Q: What surface does this 70-residue minibinder cover on its target, a DUF6883 domain-containing protein from Methylobacterium?

Target sequence: MRDRVPPRIVPPAKLTDYLLRLDHPVGGSKAAFFQALGFSDSHLDVITAALIAHPDHNPVAEIERDRWGTRCVVRCRIRTPDGRDPCILTVWIVPPNETDVRLVTAYPDELR

Starting binder: NIIIVRKYKKELRSVIKEARALLGDDDGDANLFLIDLDAGIGQTDSASKLLKEINQAKAVLKKLKIKAAQ

Structure prediction before any mutation:
Amino acid sequence: MRDRVPPRIVPPAKLTDYLLRLDHPVGGSKAAFFQALGFSDSHLDVITAALIAHPDHNPVAEIERDRWGTRCVVRCRIRTPDGRDPCILTVWIVPPNETDVRLVTAYPDELR
Amino acid sequence: NIIIVRKYKKELRSVIKEARALLGDDDGDANLFLIDLDAGIGQTDSASKLLKEINQAKAVLKKLKIKAAQ
Repeated sequence: MRDRVPPRIVPPAKLTDYLLRLDHPVGGSKAAFFQALGFSDSHLDVITAALIAHPDHNPVAEIERDRWGTRCVVRCRIRTPDGRDPCILTVWIVPPNETDVRLVTAYPDELR
Repeated sequence: NIIIVRKYKKELRSVIKEARALLGDDDGDANLFLIDLDAGIGQTDSASKLLKEINQAKAVLKKLKIKAAQ
């Protein structure tokens, strides 16, 4: 029997309050980046699906374990509505004694 | 310009490291915030973004030091 893959979760507040929030004092440039690629705060399902799929199409670049759980960093290409599919970094965490993989953050790859 | 960016990246890494060392079991939100900042260091050469992030990391560190002293 094949084992089930643990679900990946993108908390909706991470999208509305941070990654897609254009007036966020620190993350506003991230929001501009994602919206320019065709993601919209009126269709959160589209960006959620793209972020969830990012680890399926890209290798894990880093793994760290500590008392807070397991952190994974994934680079590069994300599927985007405008078809540019740019390189980004996504960071995921599995807290200790949990199975759900939760998005911590996403960054455009400004240097690559 | 590249000299100041390198200096700010080194300072940000140092502040994050010091803050991580002070995390208690109830500091999960601080841990996630420090993970976010650390992941972003290699993704920018903007001195202004790095300086803002240094100040945010220092605010977290200050709160953790106050808590540790109680």

A: It covers strands carrying the target's R71, L89, I93, V104, T105 and Y107, along with nearby loops and K30 on a helix. The binder's second helix supplies much of the contact. Every structure and binding outcome here comes from computation, with no measurement behind it.

Q: The binder's A39, in helix 2, rests against the target's Y107. Does A to T at position 39 strengthen the binder's hold?

A: No, predicted binding gets much weaker, and the starting design stays. No reliable bound arrangement emerges, perhaps because branched threonine needs more room than alanine.

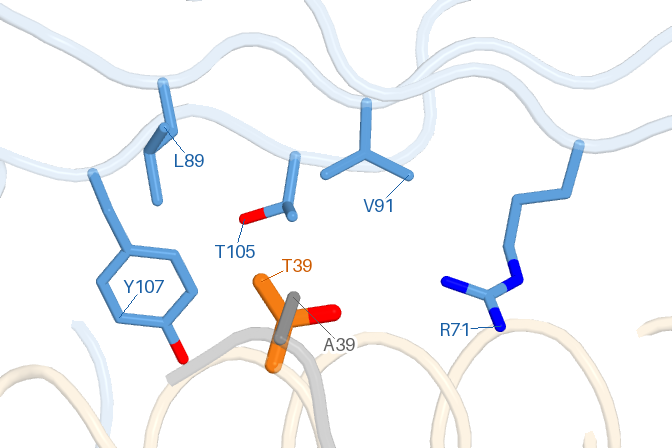
A to T at position 39 near the target's L89, V91 and Y107, with the old side chain gray, the new orange and target residues blue. Only one of the repeated predictions is pictured each time, with dashes for its possible hydrogen bonds; the discussion ignores those that don't recur across predictions.

Q: D36 in helix 2 forms a salt bridge with the target's K30 and hydrogen bonds with its Y18, T105 and Y107; E53 in helix 3 grazes Y107. Are D to N at position 36 and E to K at position 53 together a help, a hindrance, or neither?

A: A predicted hindrance, so neither is kept. The binder's placement becomes uncertain. Losing the charge that pairs with K30 is a plausible cause, though the substitutions cannot be separated.

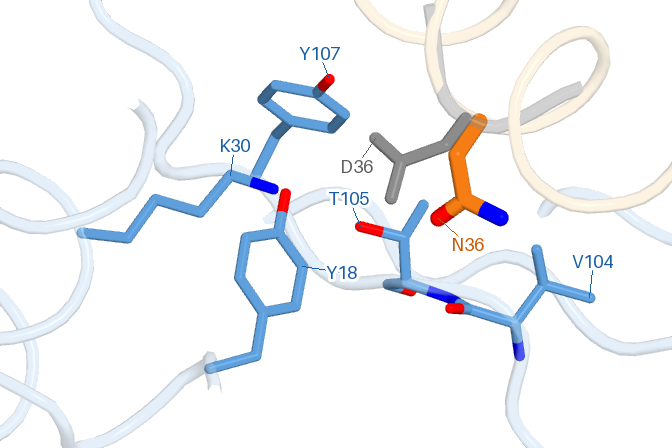
D to N at position 36, overlaid on the earlier pose beside the target's Y18, K30 and Y107.

Q: Is E to Y at position 53, replacing that same glutamate, an improvement over the best design so far?

A: Yes, a large predicted improvement, and it carries forward. Y53 lies against the target's V26 and Y107, and the binder's Q43 gains a hydrogen bond to the target's P108 backbone. The ring probably covers nonpolar surface that glutamate leaves open.

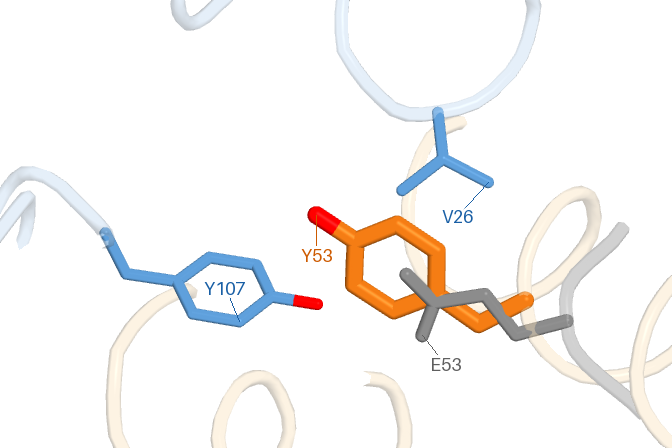
E to Y at position 53, with the target's V26 and Y107.

Q: D36 retains its polar network, and the binder's loop residue D45 touches the target's L111. Does D to R at position 36 with D to W at position 45 cost any binding?

A: Yes, much predicted binding is lost, and both are dropped. There is no dependable pose to inspect. Arginine would bring positive charge toward the target's K30, but the bulky tryptophan may also matter.

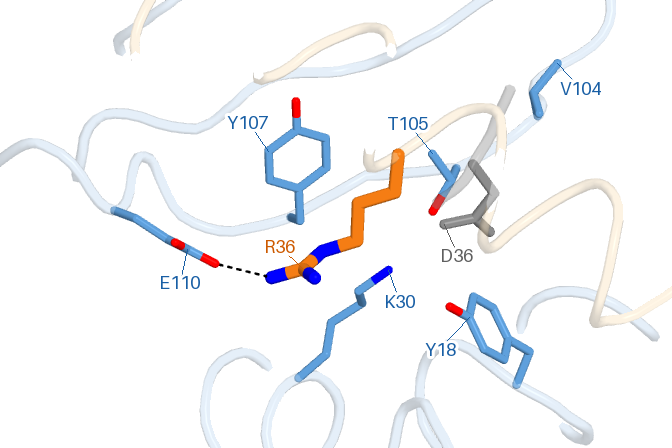
D to R at position 36, with the target's Y18, K30, T105 and Y107.

Q: The binder's loop residue G24 skims the target's R67 and W68, while Q56 in helix 3 meets the target's V26. Do G to Q at position 24 and Q to G at position 56 strengthen binding?

A: Yes, predicted binding strengthens, and both are kept. Yet Q24 still only skims those neighbors, G56 hardly reaches V26, and the binder's Q43 loses its bond to P108. The contacts do not explain this gain.

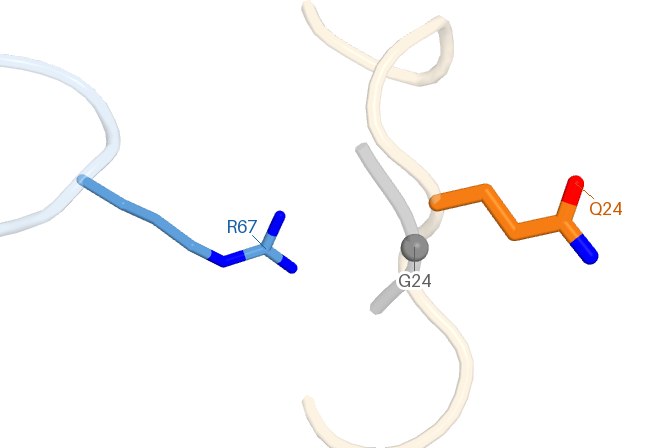
G to Q at position 24, with the target's R67.

Q: In helix 2, F33 contacts the target's V26, and I35 its R71 and V104. What is your verdict on F to L at position 33 with I to F at position 35?

A: A major hindrance in the prediction, so both are discarded. L33 has no stable partner, and F35 trades V104 for the target's V91 while keeping R71. The binder's L32 picks up V104. The ring may fit poorly at 35, although losing the V26 contact could contribute.

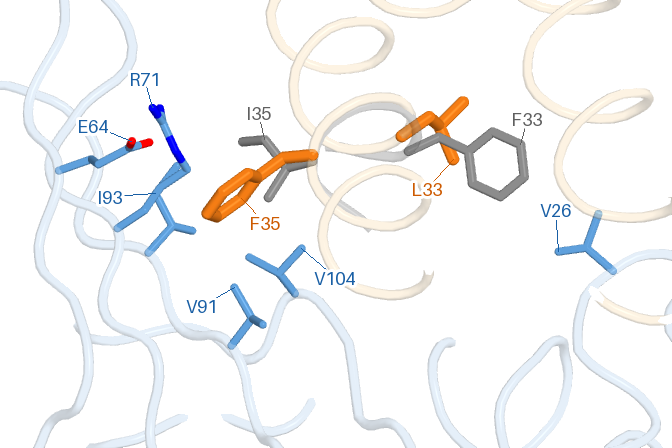
I to F at position 35 and F to L at position 33, with the target's V26, R71, V91 and V104.

Q: L37 in helix 2 brushes the target's V26 and Y107, and K49 in helix 3 forms a salt bridge with its E110. Is L to M at position 37 with K to E at position 49 an improvement?

A: Yes, a computed improvement, making this the best design so far. M37 settles against V26, E49 touches and hydrogen-bonds to the target's S29, and the binder's Q43 bonds to the target's D109 and P108 backbone. These gains apparently outweigh lost bonds to E110 and the binder's F33 leaving V26, but neither substitution earns the credit alone.

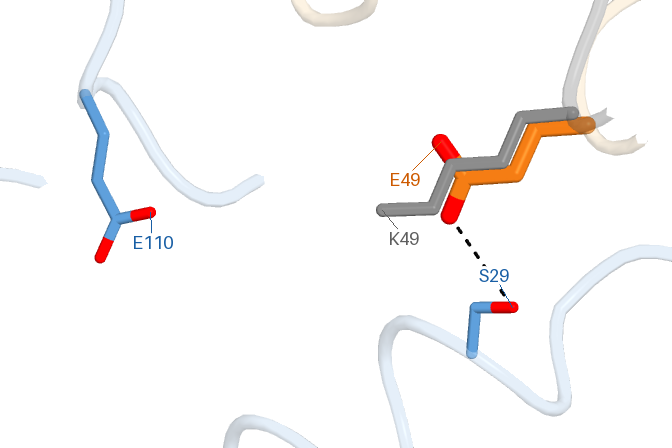
K to E at position 49, with the target's S29 and E110.

Q: Besides making those bonds, Q43 in helix 2 leans on the target's L89 and Y107, while the binder's G56 scarcely meets V26. Does Q to M at position 43 with G to Y at position 56 cost anything?

A: Yes, predicted binding falls, so neither stays. Y56 reaches the target's P25 and V26, and M43 preserves the packing but loses the hydrogen bonds to P108 and D109. Methionine's lack of a polar tip may be responsible, though the tyrosine could share the blame.

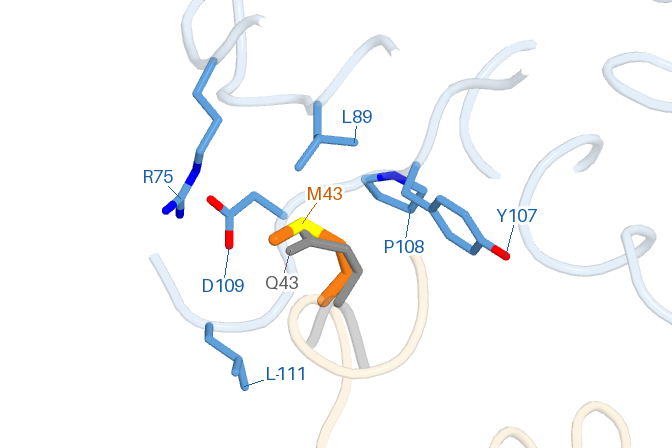
Q to M at position 43, with the target's L89, Y107, P108 and D109.

Q: The binder's loop residue D25 pairs with the target's R67, and I35 sits against the target's R71 and V104. Do D to V at position 25 and I to F at position 35 tighten the hold?

A: No, modelled binding is far weaker, and the pair is dropped. The salt bridge disappears, as does the backbone hydrogen bond between the binder's L23 and R67, and F35 retains only R71. Both variants carrying F35 fare badly, which suggests a poor fit without isolating it.

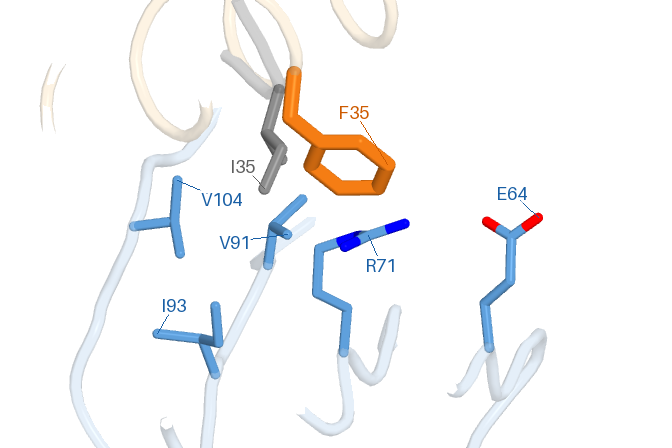
I to F at position 35, with the target's R71, V91 and V104.

Q: In helix 2, N31 lies against the target's W68, and G40 just reaches its Y107. Do N to I at position 31 and G to L at position 40 help, hinder, or neither?

A: They greatly hinder predicted binding and are not kept. The binder has no convincing placement. Leucine might crowd Y107, or isoleucine might suit W68 poorly.

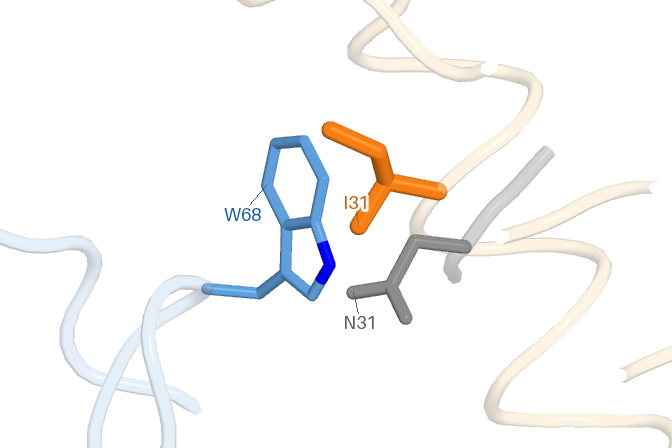
N to I at position 31, with the target's W68.

Q: The binder's L23 touches the target's W68, and both L23 and D25 bond to the target's R67. Is L to V at position 23 with D to P at position 25 an improvement?

A: No, it is a predicted step backward and is set aside. V23 preserves leucine's contacts, but P25 merely grazes W68. The missing salt bridge is a likely contributor.

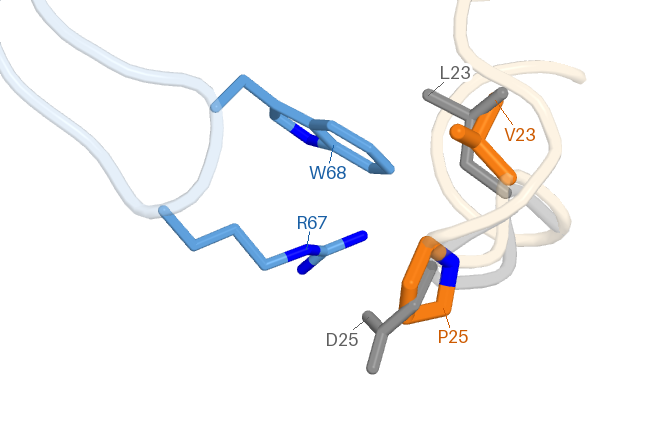
L to V at position 23 and D to P at position 25, with the target's R67 and W68.

Q: Does Q to R at position 43, replacing the amide that bonds to the target's P108 and D109, cost any binding?

A: Yes, computed binding drops, so glutamine stays. R43 keeps the packing and forms a salt bridge with D109, but loses the P108 bond and approaches the target's R75. Repulsion there may offset the new charge pair.

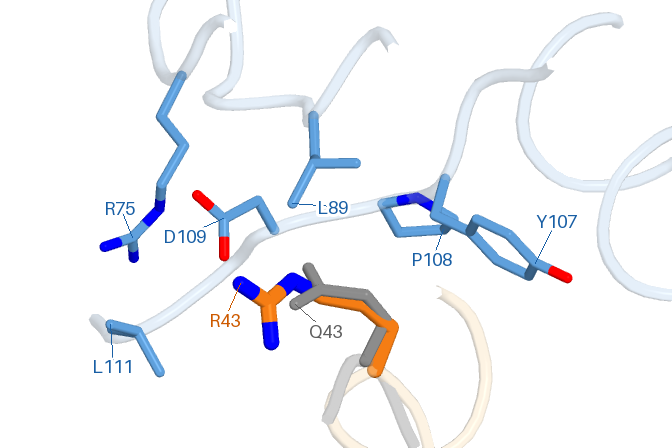
Q to R at position 43, with the target's R75, P108 and D109.

Q: The binder's loop residue D27 has only glancing contact with the target's W68. Does D to I at position 27 strengthen binding?

A: No, binding is expected to weaken, and aspartate remains. I27 reaches the target's P95, and other contacts shift: the binder's F33 regains V26, while its E49 stops packing against S29. These mixed changes offer no clear explanation.

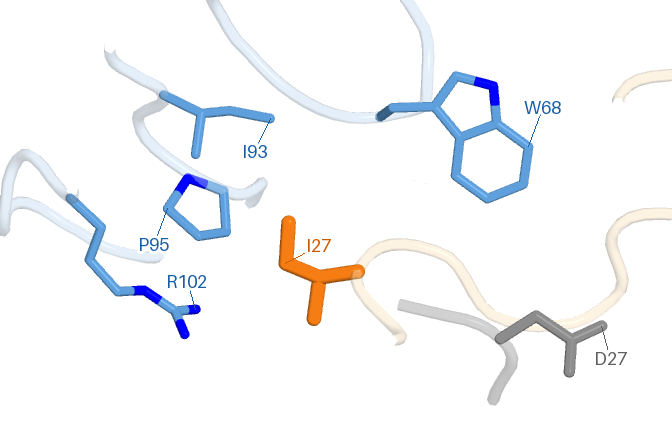
D to I at position 27 near the target's W68 and P95, with the old binder overlaid on the new pose.

Q: The binder's D36 bonds to the target's Y18, K30, T105 and Y107, and its Q43 to P108 and D109. How do you judge D to Y at position 36 with Q to W at position 43?

A: A severe predicted hindrance, and neither is retained. No trustworthy pose results. Large rings probably disrupt these polar networks, though their separate effects are unknown.

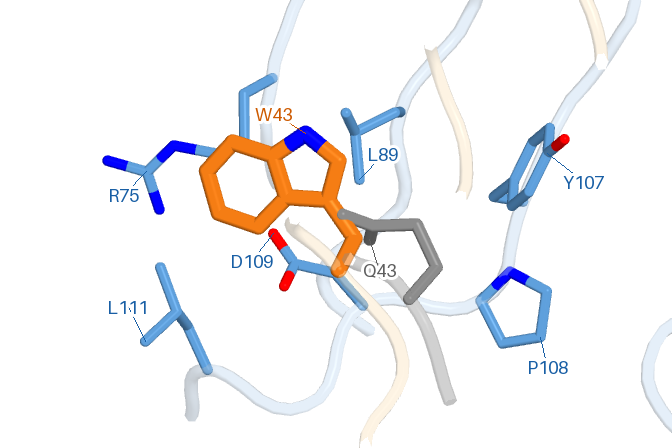
Q to W at position 43, with the target's L89, Y107 and D109.

Q: Is Q to H at position 43, replacing the same hydrogen-bonding glutamine, an improvement?

A: No, it is a large step backward in the prediction, so glutamine stays. H43 rests against the target's L89, Y107 and D109 without the hydrogen bonds, and the binder's E49 loses its packing on S29. The rigid ring may be unable to place its polar atoms as glutamine does.

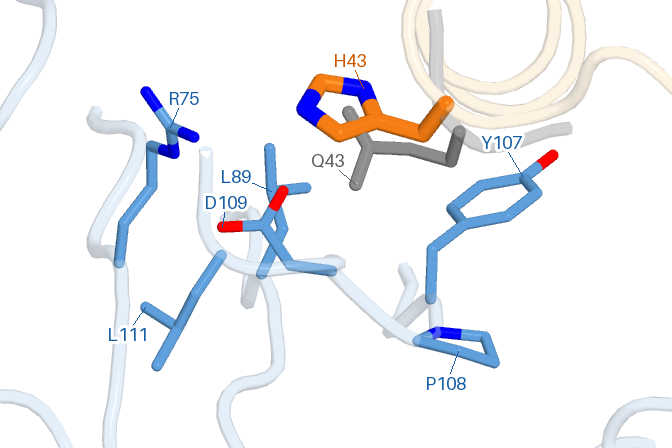
Q to H at position 43, with the target's L89, Y107, P108 and D109.

Q: The binder's D45 now only brushes the target's L111. Does D to V at position 45 cost anything?

A: Yes, predicted binding falls sharply, and valine is rejected. The binder cannot be placed reliably, which so light a contact does not explain. Aspartate might support the shape of the binder's loop.

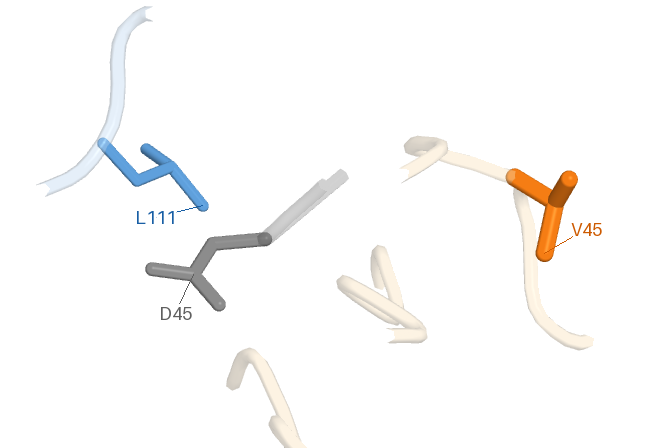
D to V at position 45, overlaid on the earlier pose beside the target's L111.

Q: Which design ranks best overall?

A: The one combining Q24, M37, E49, Y53 and G56. Its predicted binding is far better than the starting design's, and its interface is modelled with confidence.

Its sequence: NIIIVRKYKKELRSVIKEARALLQDDDGDANLFLIDMDAGIGQTDSASELLKYINGAKAVLKKLKIKAAQ

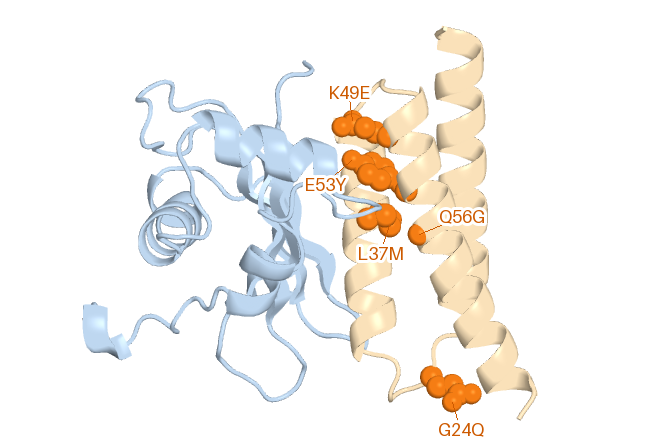
The whole final complex, with the target pale blue, the binder pale orange and side chains that differ from the start as orange spheres.

Q: What does this target want from a binder?

A: The predictions favor a second helix with aspartate at 36 for the target's K30 and nearby polar groups, small alanine at 39 against its Y107, and glutamine at 43 for its P108 and D109. Aliphatic side chains at 32 and 35 cover the target's V104. In helix 3, tyrosine at 53 against the target's V26 and Y107 gives the clearest individual gain. The binder's M37 and E49 are favored as a pair, as are Q24 and G56.

In the binder's loops, the predictions favor aspartate at 25, facing the target's R67, and at 27 and 45. They disfavor threonine at 39, arginine or histidine at 43, and branched nonpolar replacements for the loop aspartates. Replacing D36 or putting a ring at 35 also looks costly, although the evidence at 25, 35 and 36 comes only from paired substitutions.